# Side-chain preferences of a minibinder against a HIT domain

The target is a HIT domain-containing protein from Katanobacteria. Its binding site comprises an exposed strand edge, the helical surface beside it and several surrounding loops.

Target sequence: MGDSDCLFCDIVRDKKAASRVLETKEFIVIENKYPKAPVHLLVVDKTHREKSDTMAGVYQSENYWDKLFYAVSQAVIKLNLDKIGYKVVINESKYYHYGHEHIHVIGGEIGGVESNEVRL

Starting binder, 66 residues: SEEEVIKAVKEARKYLGKNKRIIISGKNGTFTVELINDDYPQPIRFKFSSMSLVRLFLKLLFRKSR

Here is the predicted structure of the unmutated complex.
Amino acid sequence: MGDSDCLFCDIVRDKKAASRVLETKEFIVIENKYPKAPVHLLVVDKTHREKSDTMAGVYQSENYWDKLFYAVSQAVIKLNLDKIGYKVVINESKYYHYGHEHIHVIGGEIGGVESNEVRL
Amino acid sequence: SEEEVIKAVKEARKYLGKNKRIIISGKNGTFTVELINDDYPQPIRFKFSSMSLVRLFLKLLFRKSR
């Protein structure tokens, strides 16, 4: 039985369907269900770690940022995003809806608004 | 260069708040980091020649301050 109210934990555990693009030891990369750009991915921590902790540096002794950006680089390579241009968006505090650590990888232009104003 | 990263971190720390968005843009080997903070009217931008420098920037920026 799901003892978690976390959408991303459910996705990691395959209790909720998601289109998986790739996976590293620490992260899964999935397609955003409601994309805001031609390519819109989420890089999701397989462990439920809170963004408040990751952004405060709690996990830096584990090379957390290196592992996270390794997953990002693999997605960029797989989808050839360097040619079209991409953005990695890290939301903190009021800019995120879920505390479970995740970031956005966006390829192509975000429709209609500046990326710093787009609700992700 | 690593010197440019250290200089960028010192500048960026002046604008860190708890309500922020960080955008790393990459295209054709050029990387830009934008810091958006509700307390300031404009994003602060830094350019780097590699993702390794971007990662170093973020690691230094988000370590505990003294």

The binder's first strand pairs with target Y86, V88 and I90, while its second helix lies against target M55, W65, D66 and F69. However plausible they seem, all structures and binding effects here are computed, not measured.

Each candidate is compared with the template, the best design up to that point. Target residues are marked as such, and all others belong to the binder.

## The paired strand

For R21P/N28Q, we would expect weaker binding than the template's. R21 hydrogen-bonds to target N91 and the backbone of target S115, N116 and V118, whereas proline only grazes the neighbouring target strand. Q28 keeps its backbone bond to target D82, so losing the arginine network is the likelier cause.

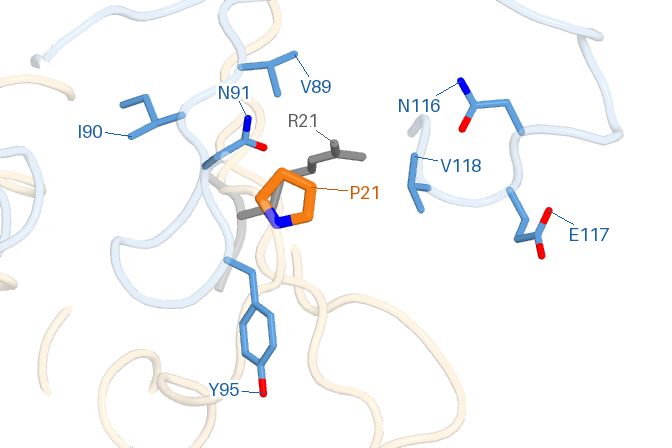
R21P near target N91, N116 and V118, with the old side chain gray, the new one orange and target residues blue. The close-ups each come from a single predicted structure, whose polar contacts are dashed; the discussion ignores those that don't recur across predictions.

The sequence containing I22P/S25G is predicted to bind far more loosely. P22 retains a backbone bond to target I90, but G25 loses serine's hydrogen bond to target K87, and K20 unpairs from target E92. Proline lacks an amide hydrogen and glycine is very flexible, so both may destabilize the strand.

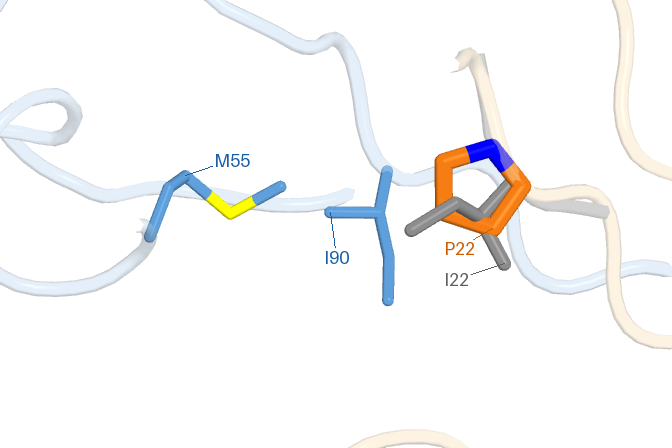
I22P beside target M55 and I90.

## The helix and the strand beside it

Given G26I/F62W, the model expects essentially unaltered binding. I26 adds packing on target Y86, and W62 adds a hydrogen bond to target E92 while still covering target M55 and W65. The bonds from S25 to target K87 and R21 to target N116 disappear, perhaps offsetting these gains.

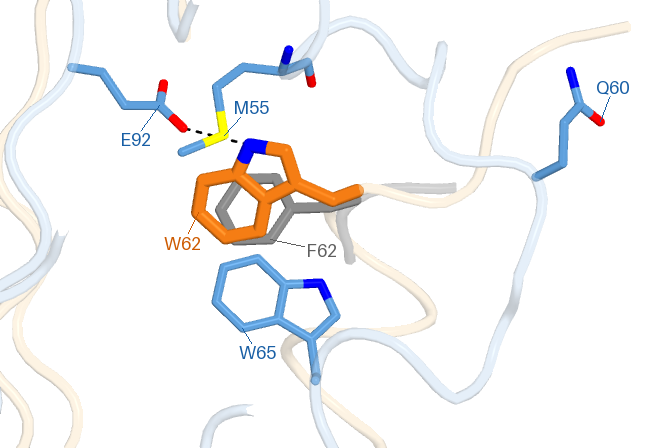
F62W among target M55, W65 and E92.

With M51F/F62Y in place, the binder is predicted to outperform the template. F51 extends methionine's contact with target F69 to target S73. Y62 keeps an aromatic ring on target M55 and W65 and adds a hydrogen bond to target E92, as its hydroxyl allows. Either edit could supply the gain, and both enter the template.

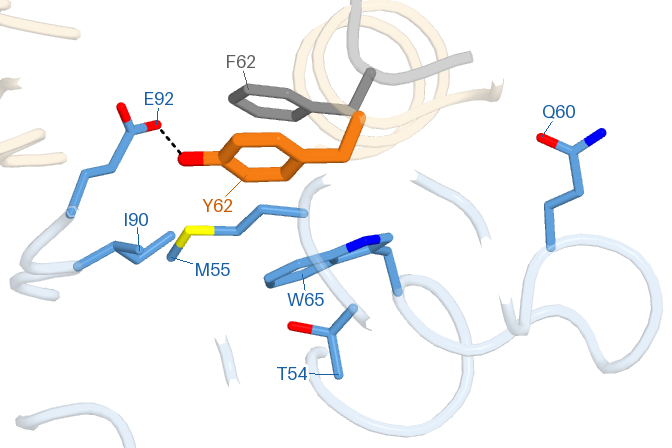
F62Y with target M55, W65 and E92.

Against this template, I24E/L58A likely loses heavily on binding, and the complex cannot be placed with confidence. In the template, I24 packs against target F69 and V88, and L58 against target F69 and I90. Adding a charge to this hydrophobic cluster while shrinking a neighbour plausibly disrupts it.

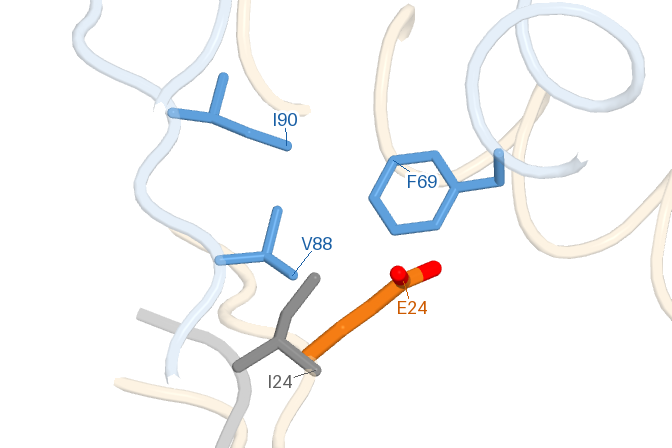
I24E, laid onto the template's pose, near target F69, V88 and I90.

For N28H/F51T, we would expect weaker binding. H28 loses asparagine's backbone bonds to target D82, and T51 no longer holds target F69 or S73, probably because it is too short. Either loss could matter.

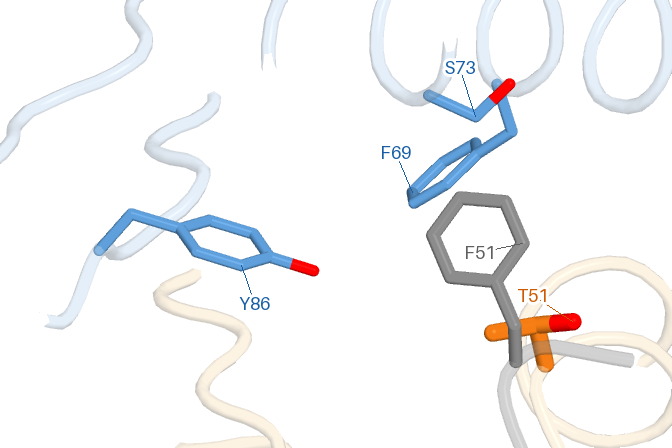
F51T near target F69 and S73.

The sequence containing N19L/F51Y is predicted to bind more loosely. L19 trades a hydrogen bond to the backbone of target K94 for packing on target E92. Y51 keeps target F69 but loses target S73, suggesting that the added hydroxyl fits poorly.

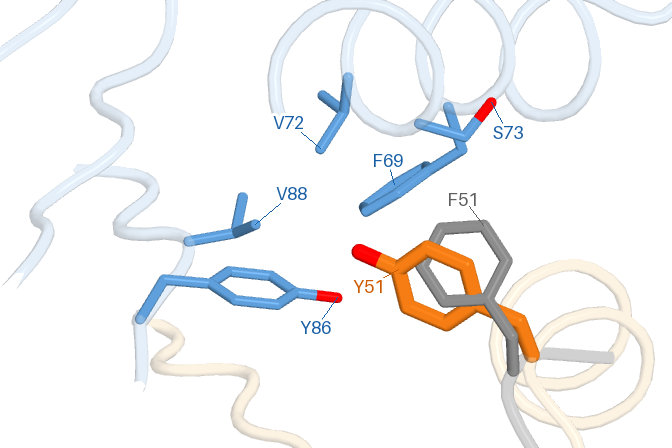
F51Y with target F69, V72 and S73.

Given I23A/L58Y, the model expects greatly diminished binding. Alanine gives up isoleucine's packing on target K87 and S115, while Y58 meets target F69 and I90 just as leucine does. The visible loss is at position 23, although tyrosine's bulk may contribute.

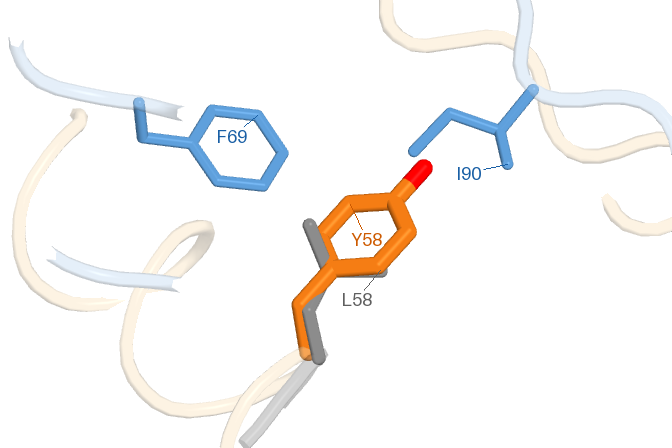
L58Y beside target F69 and I90.

With N19I/L58M in place, the binder is predicted to outperform the template. I19 moves from target K94 to target E92. M58 keeps target F69 and exchanges target I90 for target W65, while F51 gains target V72. Since leucine at 19 makes the same switch in a weaker candidate, flexible methionine may be what helps, though it is never tested alone. Both edits are carried forward.

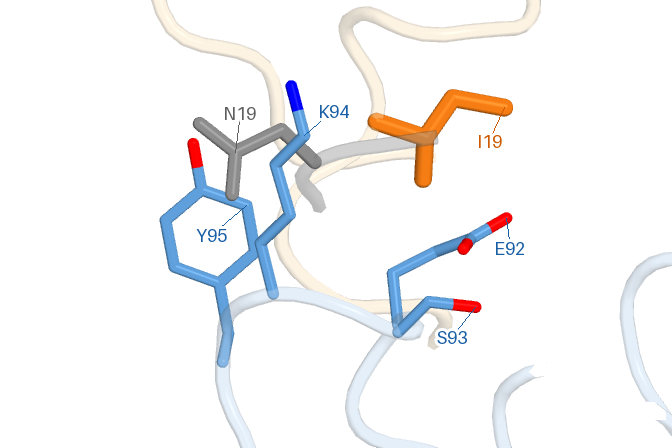
N19I near target E92 and K94.

Against the updated template, N28W/Y62L likely loses by a wide margin. W28 keeps its backbone bonds to target D82 and adds packing on target K83. L62 retains only target W65, losing target M55 and E92, which points to a need for a larger, aromatic side chain.

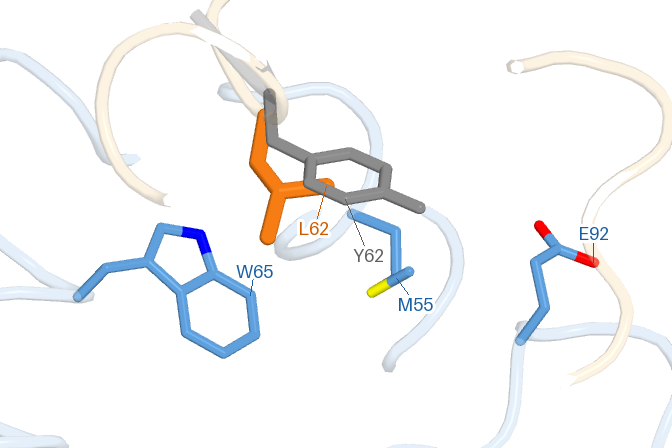
Y62L with target M55, W65 and E92.

For I24R/K59M, we would expect much weaker binding. R24 still contacts target F69 and V88, but brings a charge into nonpolar surroundings. M59 loses lysine's packing on target W65 and its salt bridge to target D66. Both changes are plausibly costly.

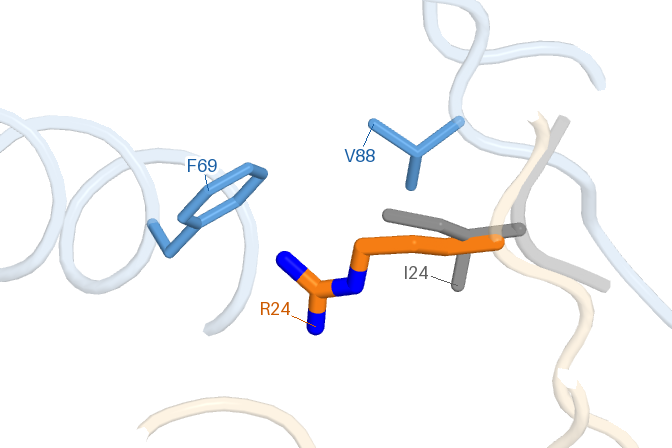
I24R against target F69 and V88.

The sequence containing K27Y/Y62N is predicted to bind far more loosely. Y27 leaves target I84 and G85, where lysine rests, and only brushes target D82. N62, like leucine, keeps only target W65, so polarity alone seems unable to replace the ring.

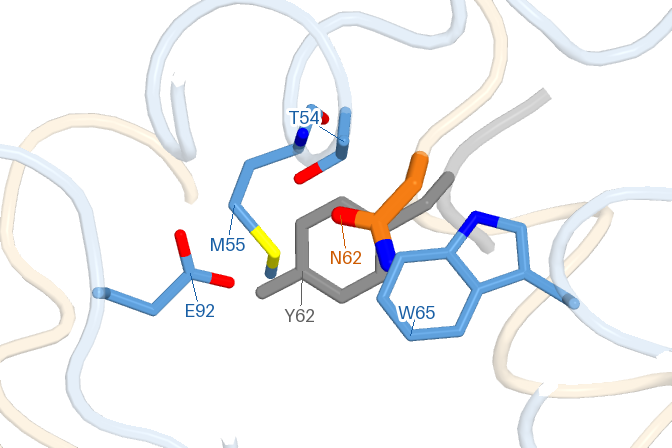
Y62N near target M55, W65 and E92.

## The strand and its flanking contacts

Given I22L/G26L, the model expects diminished binding. L22 preserves the contacts with target I90, and L26 adds packing on target Y86. However, K27 leaves target I84 and G85, and N28 loses a backbone bond to target D82. Leucine at 26 may displace the strand's end, although the earlier isoleucine causes no such shift.

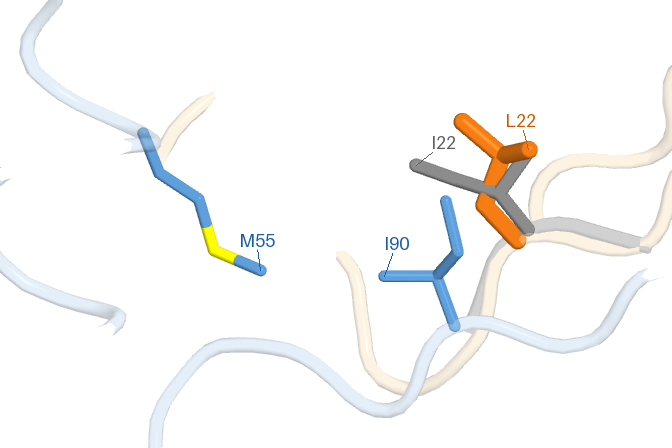
I22L beside target M55 and I90.

With K20Q/D38S in place, the binder is predicted to roughly match the template, which stays unchanged. Q20 preserves the backbone bond to target E92 and packing on target Y95, neither of which requires a charge. S38 loses aspartate's hydrogen bond to target Y95, apparently at little cost.

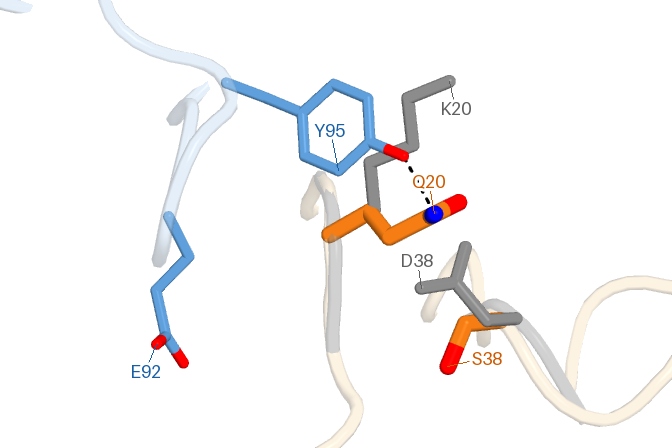
K20Q/D38S with target E92 and Y95.

Against the template, K27Y/F51K likely loses on binding. Here Y27 keeps target I84 and G85 and adds target K83. K51 abandons target F69 and V72 and scarcely reaches target S73, making the lost hydrophobic packing the more evident explanation.

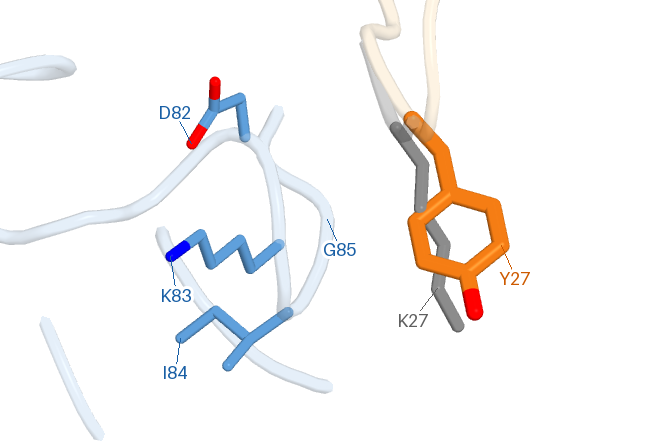
K27Y alongside target K83, I84 and G85.

For G26T/M58F, we would expect weaker binding. F58 keeps target W65 and F69 and adds target I90. T26 packs on target Y86 but loses glycine's backbone bond to it, and the contacts of K27 and N28 loosen. Extra packing seemingly fails to compensate for poorer strand pairing.

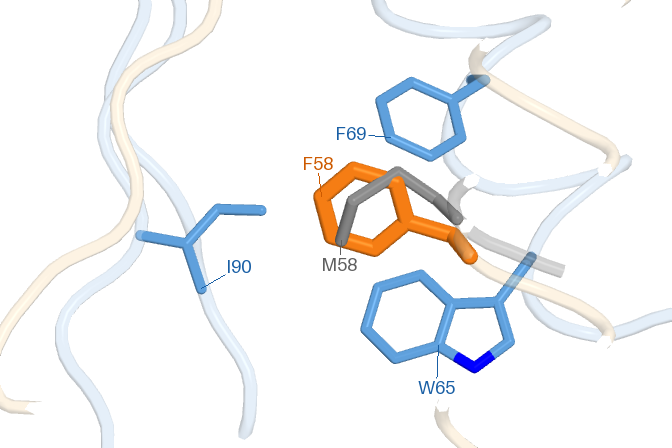
M58F among target W65, F69 and I90.

The sequence containing I22L/K27D is predicted to bind more loosely. L22 again keeps its contacts with target I90, but D27 leaves target I84 and G85, and the neighbouring backbone bonds to target Y86 and D82 vanish. Aspartate is short, suits strands poorly and may be repelled by target D82. A cost from I22L, present in two weaker candidates, remains possible.

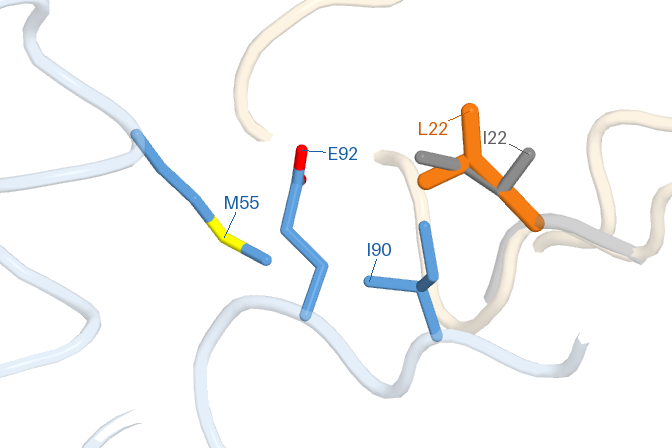
I22L with target M55, I90 and E92.

## The helix end and the target's terminal loop

Given K59E/K64F, the model expects diminished binding. E59 hydrogen-bonds to the backbone of target W65 and D66, but replaces the salt bridge with a like charge near that aspartate. F64 loses lysine's packing on target G57 and its backbone bond to target Q60. The charge reversal is a plausible cause, though not an isolated one.

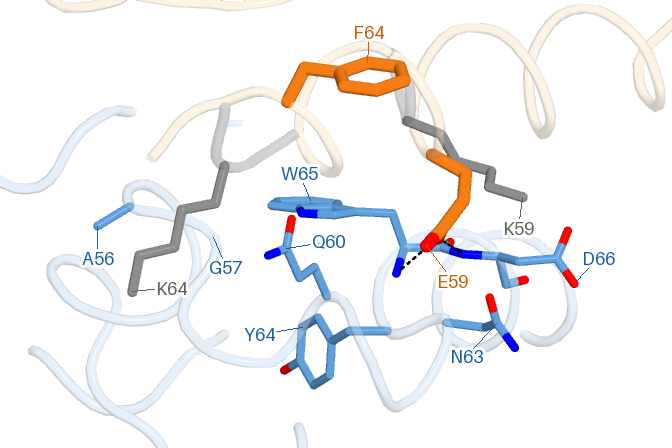
K59E/K64F near target G57, Q60, W65 and D66.

With R21L/I23T in place, the binder is predicted to underperform the template. L21 packs on target V89 and N91 but cannot make arginine's side-chain hydrogen bonds. T23 keeps target K87 while losing target S115 and N116. Both edits thus appear to release the target's C-terminal loop.

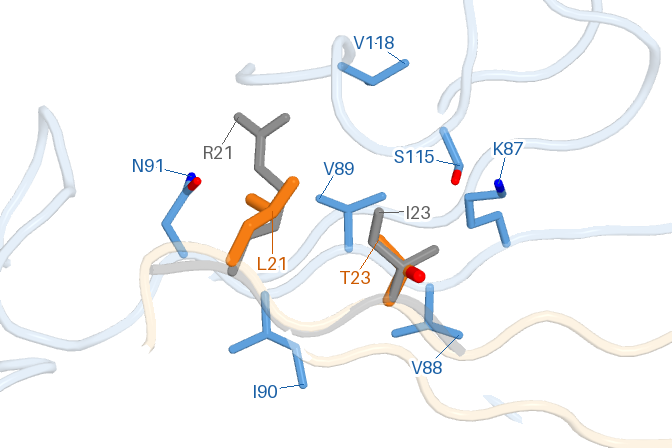
R21L/I23T with target K87, V89, N91 and S115.

## The final interface

The best design carries N19I/M51F/L58M/F62Y. It is predicted to bind far better than the start, with a confidently modelled interface.

Final sequence: SEEEVIKAVKEARKYLGKIKRIIISGKNGTFTVELINDDYPQPIRFKFSSFSLVRLFMKLLYRKSR

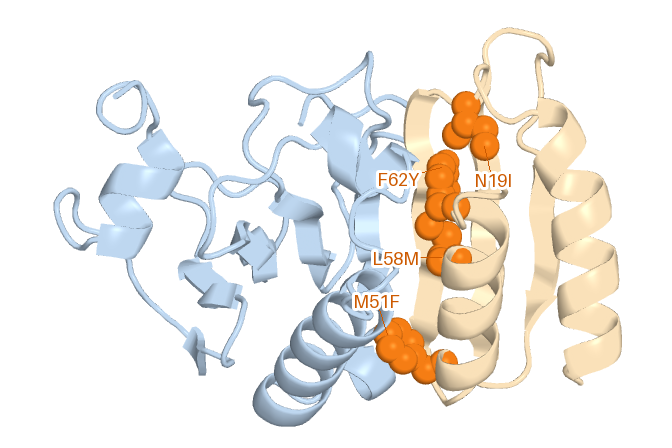
The final complex, with the target pale blue, the binder pale orange and side chains that differ from the start as orange spheres.

Because the edits come in pairs, single-position preferences remain inferences. The predictions favor a binder strand that stays paired from target E92 to target D82. Along it, they favor R21 for hydrogen bonds to the target's C-terminal loop, isoleucine at 22 and 23 for packing, and hydrophobic I24 against target F69 and V88. G26 and K27 suit the strand's end, although isoleucine at 26 appears tolerable, as does some variation at 20 and 38.

On the helix, they favor phenylalanine at 51 over target F69, V72 and S73, and methionine at 58 against target W65 and F69. Position 59 suits a positive charge facing target D66, and position 62 an aromatic hydrogen-bond donor spanning target M55, W65 and E92. They disfavor proline in the paired strand, charge at 24, smaller side chains at 23, polar ones at 51, aspartate at 27 and loss of the ring at 62.